The starting design is an antibody Fv whose heavy chain (HC) and light chain (LC) sit against a helix, a loop and neighbouring strands of a bacterial Asp23/Gls24 family envelope stress response protein. The structures here are computed, so every effect on binding is a prediction rather than a measurement.

Target sequence: MKKSAIEGFVGEKVKENDYLKNSKIAVSLFKNKIKIDIKGEIIPRVEVAQKAQVLEQEIIEGLKSFFGLEHTVKLKVKVNTLSKDDNPKRQRVM

Starting design: VH: EVTLKESGPALVKPTQTLTLTCTFSGFSLDNILVGVGWIRQPPGKALEWLANIYFEDQTVVNPSLKNRLTISKDTSKNQVVLTMTNMDPVDTATYYCARIGTLRFDVWGQGTMVTVSS VL: DIQMTQSPSSLSASVGDRVTITCLASEDINKYLAWYQQKPGKAPKLLIYAASTLQSGVPSRFSGSGSGTDYTLTISSLQPEDFATYYCQQSDNNLWTFGGGTKVEIK

Residues are numbered sequentially along each chain, without an antibody numbering scheme. HC I32 and L33, in CDR-H1, lie between the target's helix, around A52, and the strand carrying L75, V77 and V79. In CDR-H2, HC F55 rests on target I42, V48 and V79, while HC Q58 hydrogen bonds to the backbone of target V46, V48 and A49. CDR-H3 meets the helix from Q53 to Q57, and CDR-L3 offers backbone hydrogen bonds to target Q50. Each trial makes one substitution in the best design so far, the incumbent, and is judged against it.

Trial 1 changes Y to E at HC position 54, where the tyrosine lies against target A49. Predicted binding is weaker, and the starting design stays. The variant has no reliable pose to inspect, but a small nonpolar side chain like alanine is probably better covered by an aromatic ring than by a carboxylate that prefers water.

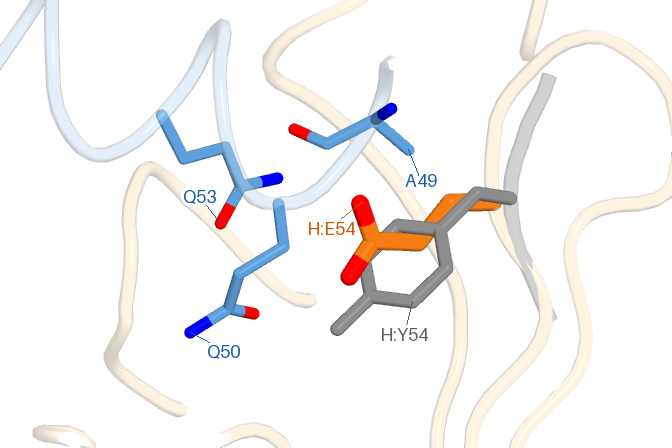
Y to E at HC position 54, overlaid on the earlier pose, with the old side chain gray, the new one orange and target A49, Q50 and Q53 blue. Throughout, dashed lines are the polar contacts of just the one model drawn; some don't hold up in repeat predictions, and the text doesn't count them.

Further along CDR-H2, HC E56 just grazes target T81, and trial 2 substitutes E to A at this position. The variant is predicted to bind more weakly and is set aside. Its placement is uncertain, and so faint a contact explains little, though alanine may lack the reach and polarity to engage this end of the strand.

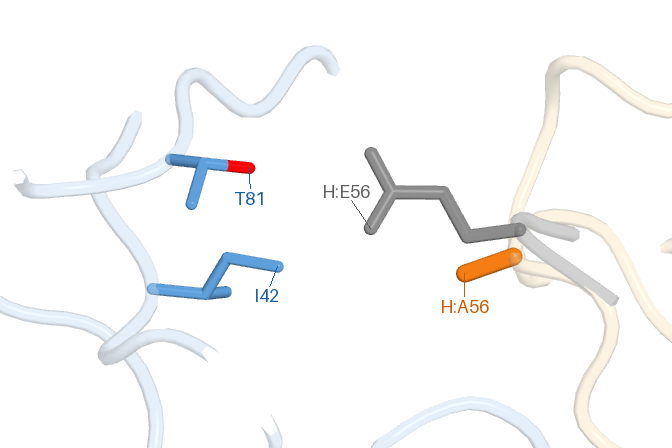
E to A at HC position 56, placed on the earlier pose beside target I42 and T81.

Trial 3 moves to CDR-L3 with N to S at LC position 94, whose asparagine makes only glancing contact with target Q50. The substitution is expected to reduce affinity, so the asparagine remains. No dependable pose emerges. Serine is also polar, but it may be too short to reach the partners available to an amide.

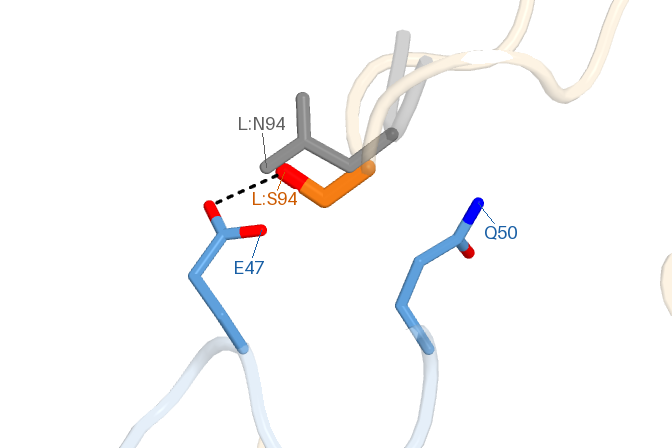
N to S at LC position 94, with target E47 and Q50.

In trial 4 the substitution is I to L at HC position 32. The isoleucine sits in a nonpolar patch formed by target V48, A52, V77 and V79. This variant is predicted to bind more tightly and becomes the incumbent. Leucine keeps those neighbours, adds target A49 and forms a backbone-to-backbone hydrogen bond with target V77, while HC N31 settles against target K76 and V77.

There are costs: HC L33 trades its backbone hydrogen bond to target Q53 for a packing contact, and HC Q58 loses its contacts with target V46 and E47. Leucine branches one carbon further from the backbone than isoleucine does, which may let CDR-H1 approach the strand more closely while still covering the patch.

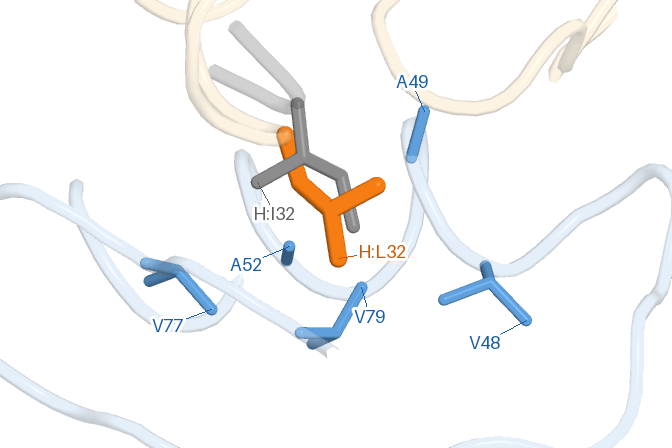
I to L at HC position 32, among target V48, A49, A52, V77 and V79.

Trial 5 alters the next residue, L to Q at HC position 33. This leucine spans helix and strand, touching target A52, Q53 and E56 on one side and L75, K76 and V77 on the other. Predicted binding is far weaker, and leucine stays. The new contacts cannot be read with confidence, but burying an amide here would probably cost it favourable interactions with water and return little.

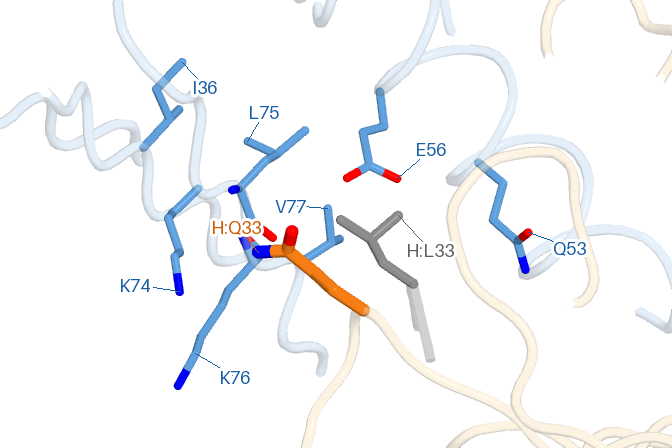
L to Q at HC position 33, overlaid on the earlier pose with target I36, Q53, E56, K74, L75, K76 and V77.

LC N93 hydrogen bonds to target Q50 through its backbone. Trial 6 makes the substitution N to L at this position, which is expected to reduce affinity sharply and is not kept. The variant's pose is unresolved. Leucine has the same backbone atoms, so the contact alone does not explain the loss; perhaps the asparagine side chain helps hold the loop in the shape that the bond requires.

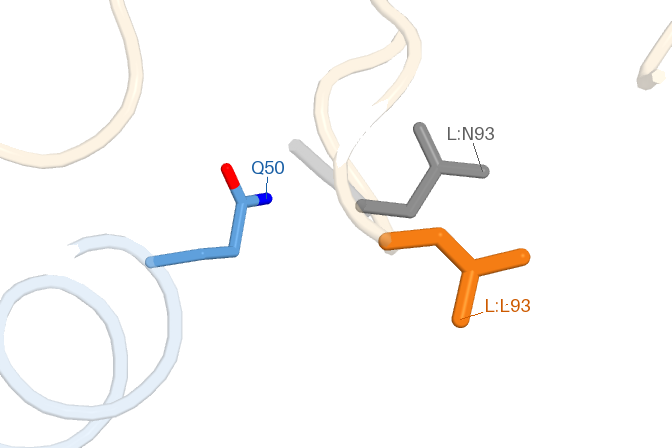
N to L at LC position 93, next to target Q50.

Trial 7 tests L to F at HC position 103, in CDR-H3. The leucine leans on target Q53 and V54, and its backbone hydrogen bonds to Q53. With phenylalanine, the design is predicted to bind much more weakly, leaving the incumbent in place. There is no trustworthy model of the new contacts. Both residues are hydrophobic, which suggests that the larger, rigid ring fits poorly against the helix.

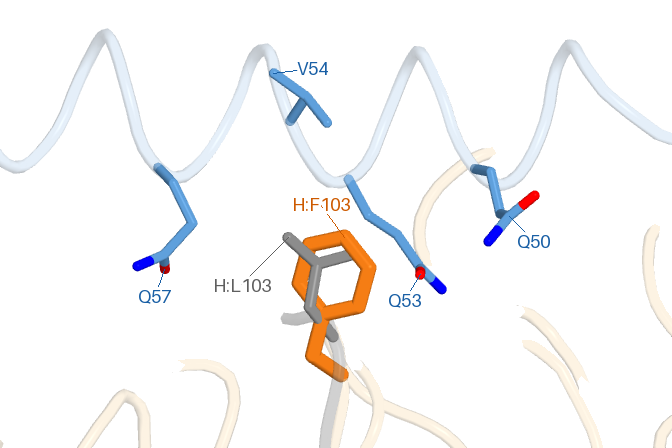
L to F at HC position 103, facing target Q50, Q53, V54 and Q57.

In the same loop, trial 8 changes I to L at HC position 100, a residue that only brushes target Q53. Predicted binding is much weaker, so isoleucine is retained. The variant cannot be placed reliably, and that marginal contact does not account for so large an effect. One possibility is that isoleucine's branching near the backbone supports the shape of CDR-H3. The same exchange was favoured at HC position 32, so its value depends on the surroundings.

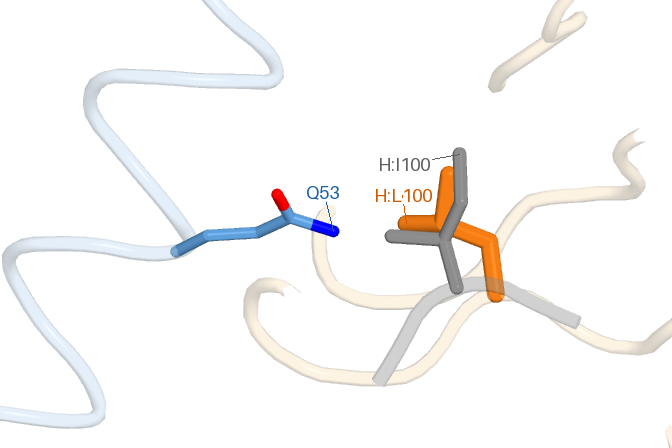
I to L at HC position 100, with target Q53.

Trial 9 substitutes V to D at HC position 60, at the fringe of the interface, where valine lightly touches target V46. The change is expected to reduce affinity and is dropped. Without a firm pose the reason is tentative, but aspartate would bring a negative charge close to both the nonpolar V46 and the acidic E47 of the target.

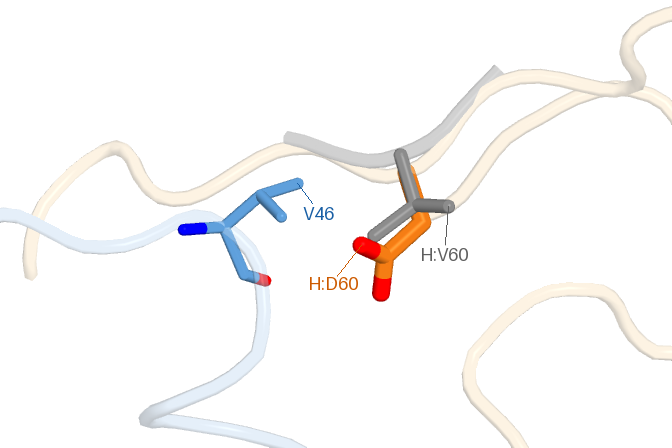
V to D at HC position 60, set on the earlier pose near target V46.

Trial 10 changes D to G at LC position 92. The aspartate has little contact with target Q50, although both of its neighbours in CDR-L3 hydrogen bond to that residue. Predicted binding is stronger, and the glycine joins HC L32 in the incumbent. Glycine itself still only skims Q50, while elsewhere HC F55 gains contact with target K78. The local contacts offer no clear explanation. Glycine may let the loop relax around Q50, or removing a negative charge may help near the target's glutamates.

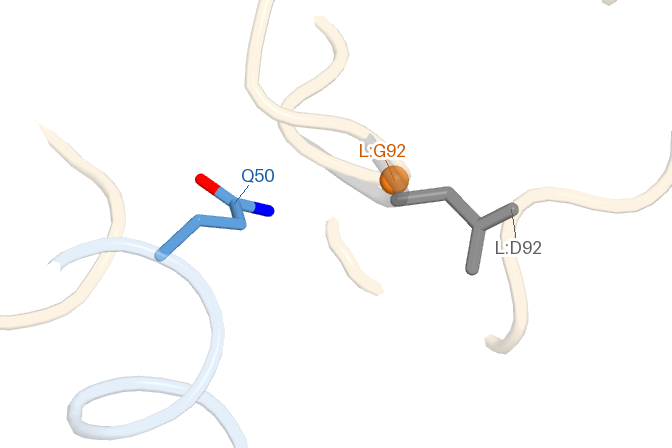
D to G at LC position 92, beside target Q50.

Trial 11 returns to LC position 94, this time with N to L. In the current incumbent, the asparagine hydrogen bonds to target E47 and lies against Q50. The variant is predicted to bind more weakly and is not carried forward. Leucine touches target V46, E47 and Q50, but the hydrogen bond is gone.

The heavy chain shifts too. HC L32, Y54 and F55 gain contact with target V48, V46 and I42, respectively, while HC D30 loses its salt bridge to target K76 and HC N31 loses its packing against K76 and V77. The added nonpolar contact apparently fails to repay these losses. Together with the serine result, this suggests that LC position 94 needs both polarity and sufficient reach.

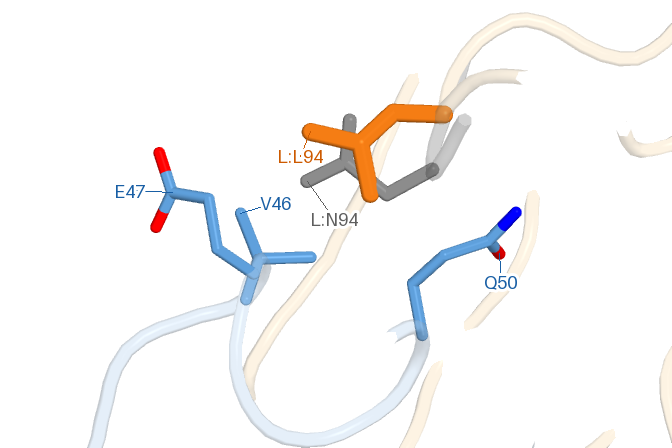
N to L at LC position 94, with target V46, E47 and Q50.

HC E56 now rests against target V79, and trial 12 shortens it with E to D. Weaker predicted binding keeps the glutamate in place. Aspartate leaves V79 and only just reaches target T81. HC F55 also loses target K78, although LC N94 gains packing against target E47. Since both alanine and aspartate fall short here, charge alone seems insufficient, and glutamate's length probably matters.

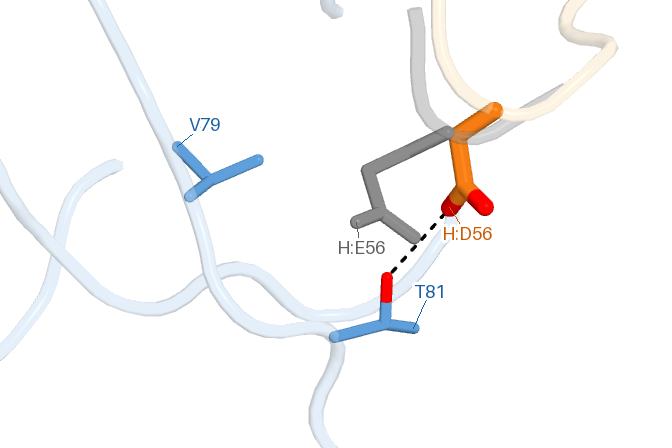
E to D at HC position 56, near target V79 and T81.

Trial 13 makes the substitution W to N at LC position 96, where tryptophan hydrogen bonds to target Q50. It is expected to reduce affinity greatly, and the incumbent stands. The modelling does not settle on a pose. Asparagine can also donate a hydrogen bond, but it probably cannot do so from the same spot, or fill the space left by the large ring.

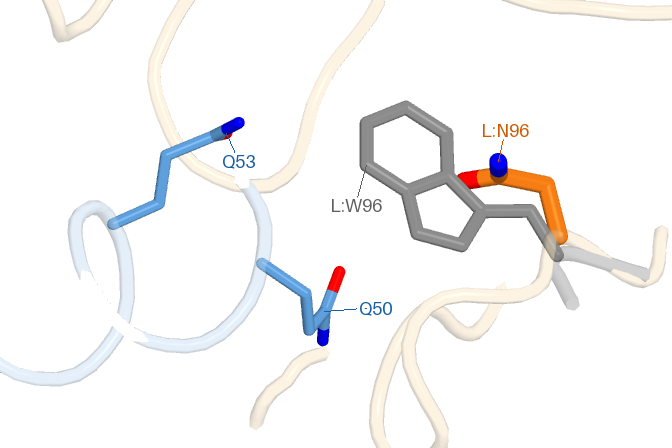
W to N at LC position 96, overlaid on the earlier pose with target Q50 and Q53.

Trial 14 revisits HC position 103 with L to S. The leucine still covers target Q53 and V54 and makes its backbone hydrogen bond to Q53. The serine variant is predicted to bind far more weakly and is discarded. Its geometry is uncertain, but serine would offer much less nonpolar surface to the helix. With phenylalanine also disfavoured, the site appears to need a hydrophobic side chain of about leucine's size and shape.

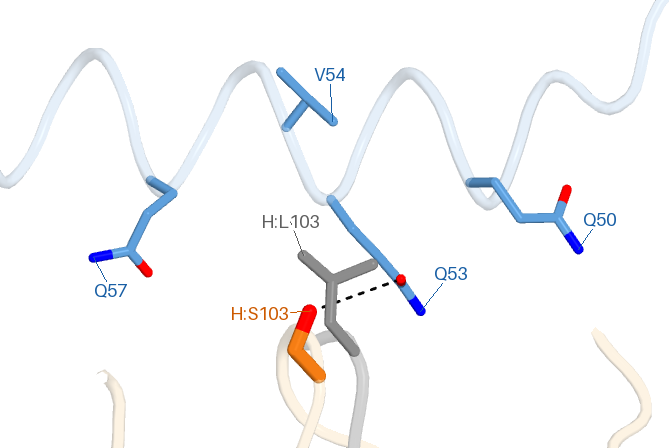
L to S at HC position 103, facing target Q50, Q53, V54 and Q57.

In trial 15 the substitution is T to K at HC position 59, a CDR-H2 residue in only slight contact with target E47. It is expected to enhance affinity, and the lysine is carried forward. Lysine also stays at the edge of E47, with no salt bridge in the model. The new contacts belong to its neighbours: HC E56 hydrogen bonds to target T81, and HC V60 packs against target E47. A small adjustment of the loop, perhaps helped by longer-range attraction between lysine and E47, could explain the gain.

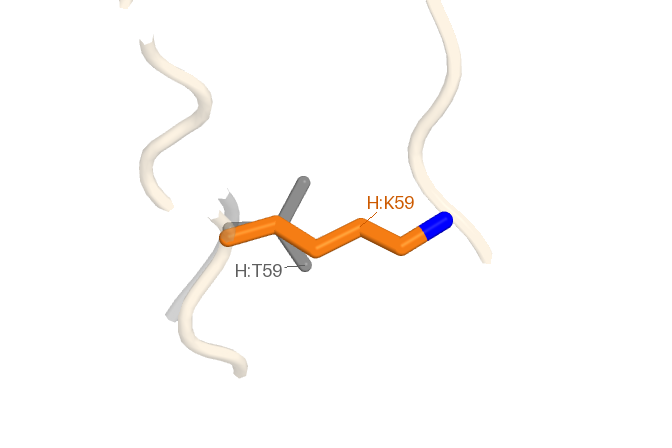
T to K at HC position 59, with no target residue close enough to be drawn.

Trial 16 changes S to Y at LC position 91, whose backbone hydrogen bonds to target Q50. Predicted binding is far weaker, so serine stays. No convincing pose is available, but a bulky ring in place of this small side chain may crowd CDR-L3 and disturb its arrangement around Q50.

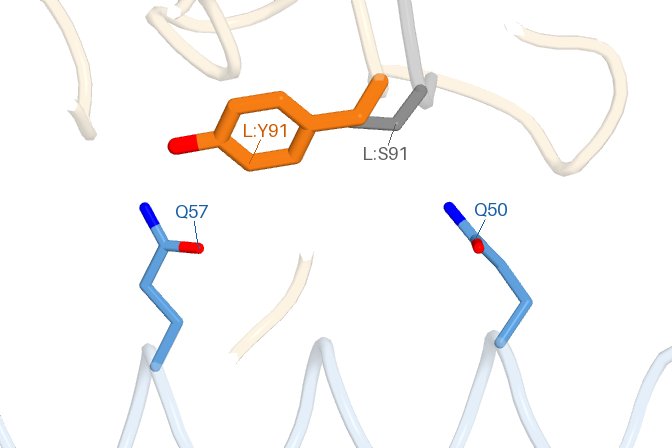
S to Y at LC position 91, with target Q50 and Q57.

The best design overall is the incumbent from trial 15, which carries I to L at HC position 32, T to K at HC position 59 and D to G at LC position 92. It is predicted to bind much more tightly than the starting design, with moderate confidence in the modelled interface.

Final design: VH: EVTLKESGPALVKPTQTLTLTCTFSGFSLDNLLVGVGWIRQPPGKALEWLANIYFEDQKVVNPSLKNRLTISKDTSKNQVVLTMTNMDPVDTATYYCARIGTLRFDVWGQGTMVTVSS VL: DIQMTQSPSSLSASVGDRVTITCLASEDINKYLAWYQQKPGKAPKLLIYAASTLQSGVPSRFSGSGSGTDYTLTISSLQPEDFATYYCQQSGNNLWTFGGGTKVEIK

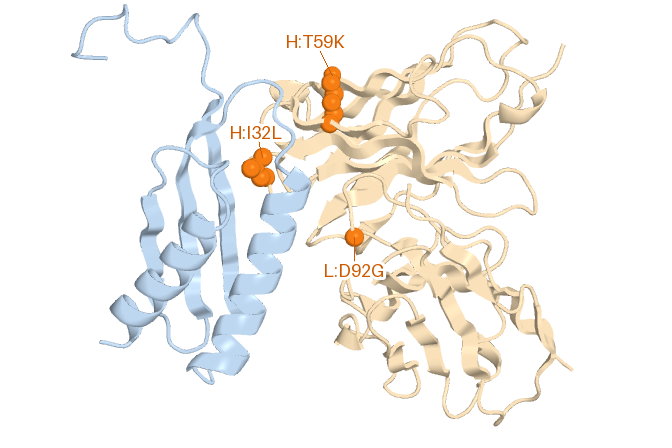
The whole final complex, with the target pale blue, the binder pale orange and the side chains that differ from the start as orange spheres.

Against this target, the predictions favour closely fitted nonpolar side chains along the helix and its adjoining strand. Leucines at HC positions 32 and 33 cover the surface around target A52 and V77, HC L103 lies on Q53 and V54, and the aromatic HC Y54 and F55 meet A49 and V79, respectively. Shape seems to count alongside hydrophobicity, with leucine preferred at HC position 32 and isoleucine at HC position 100.

They also favour polar partners with enough reach. Target Q50 is held by the backbones of LC S91 and N93 and by LC W96, with glycine preferred over aspartate at LC position 92. LC N94 bonds to target E47, HC E56 reaches target T81, and lysine is preferred over threonine at HC position 59. The final model also pairs HC D30 with target K76, HC Q58 with the target backbone and HC T102 with target E56, though no trial tests these directly.

The predictions argue against polar replacements for HC L33, Y54 or L103, aspartate at HC position 60, and large rings at HC position 103 or LC position 91. They likewise disfavour shortening HC E56, LC N94 or LC W96, and exchanging either CDR-L3 asparagine for leucine.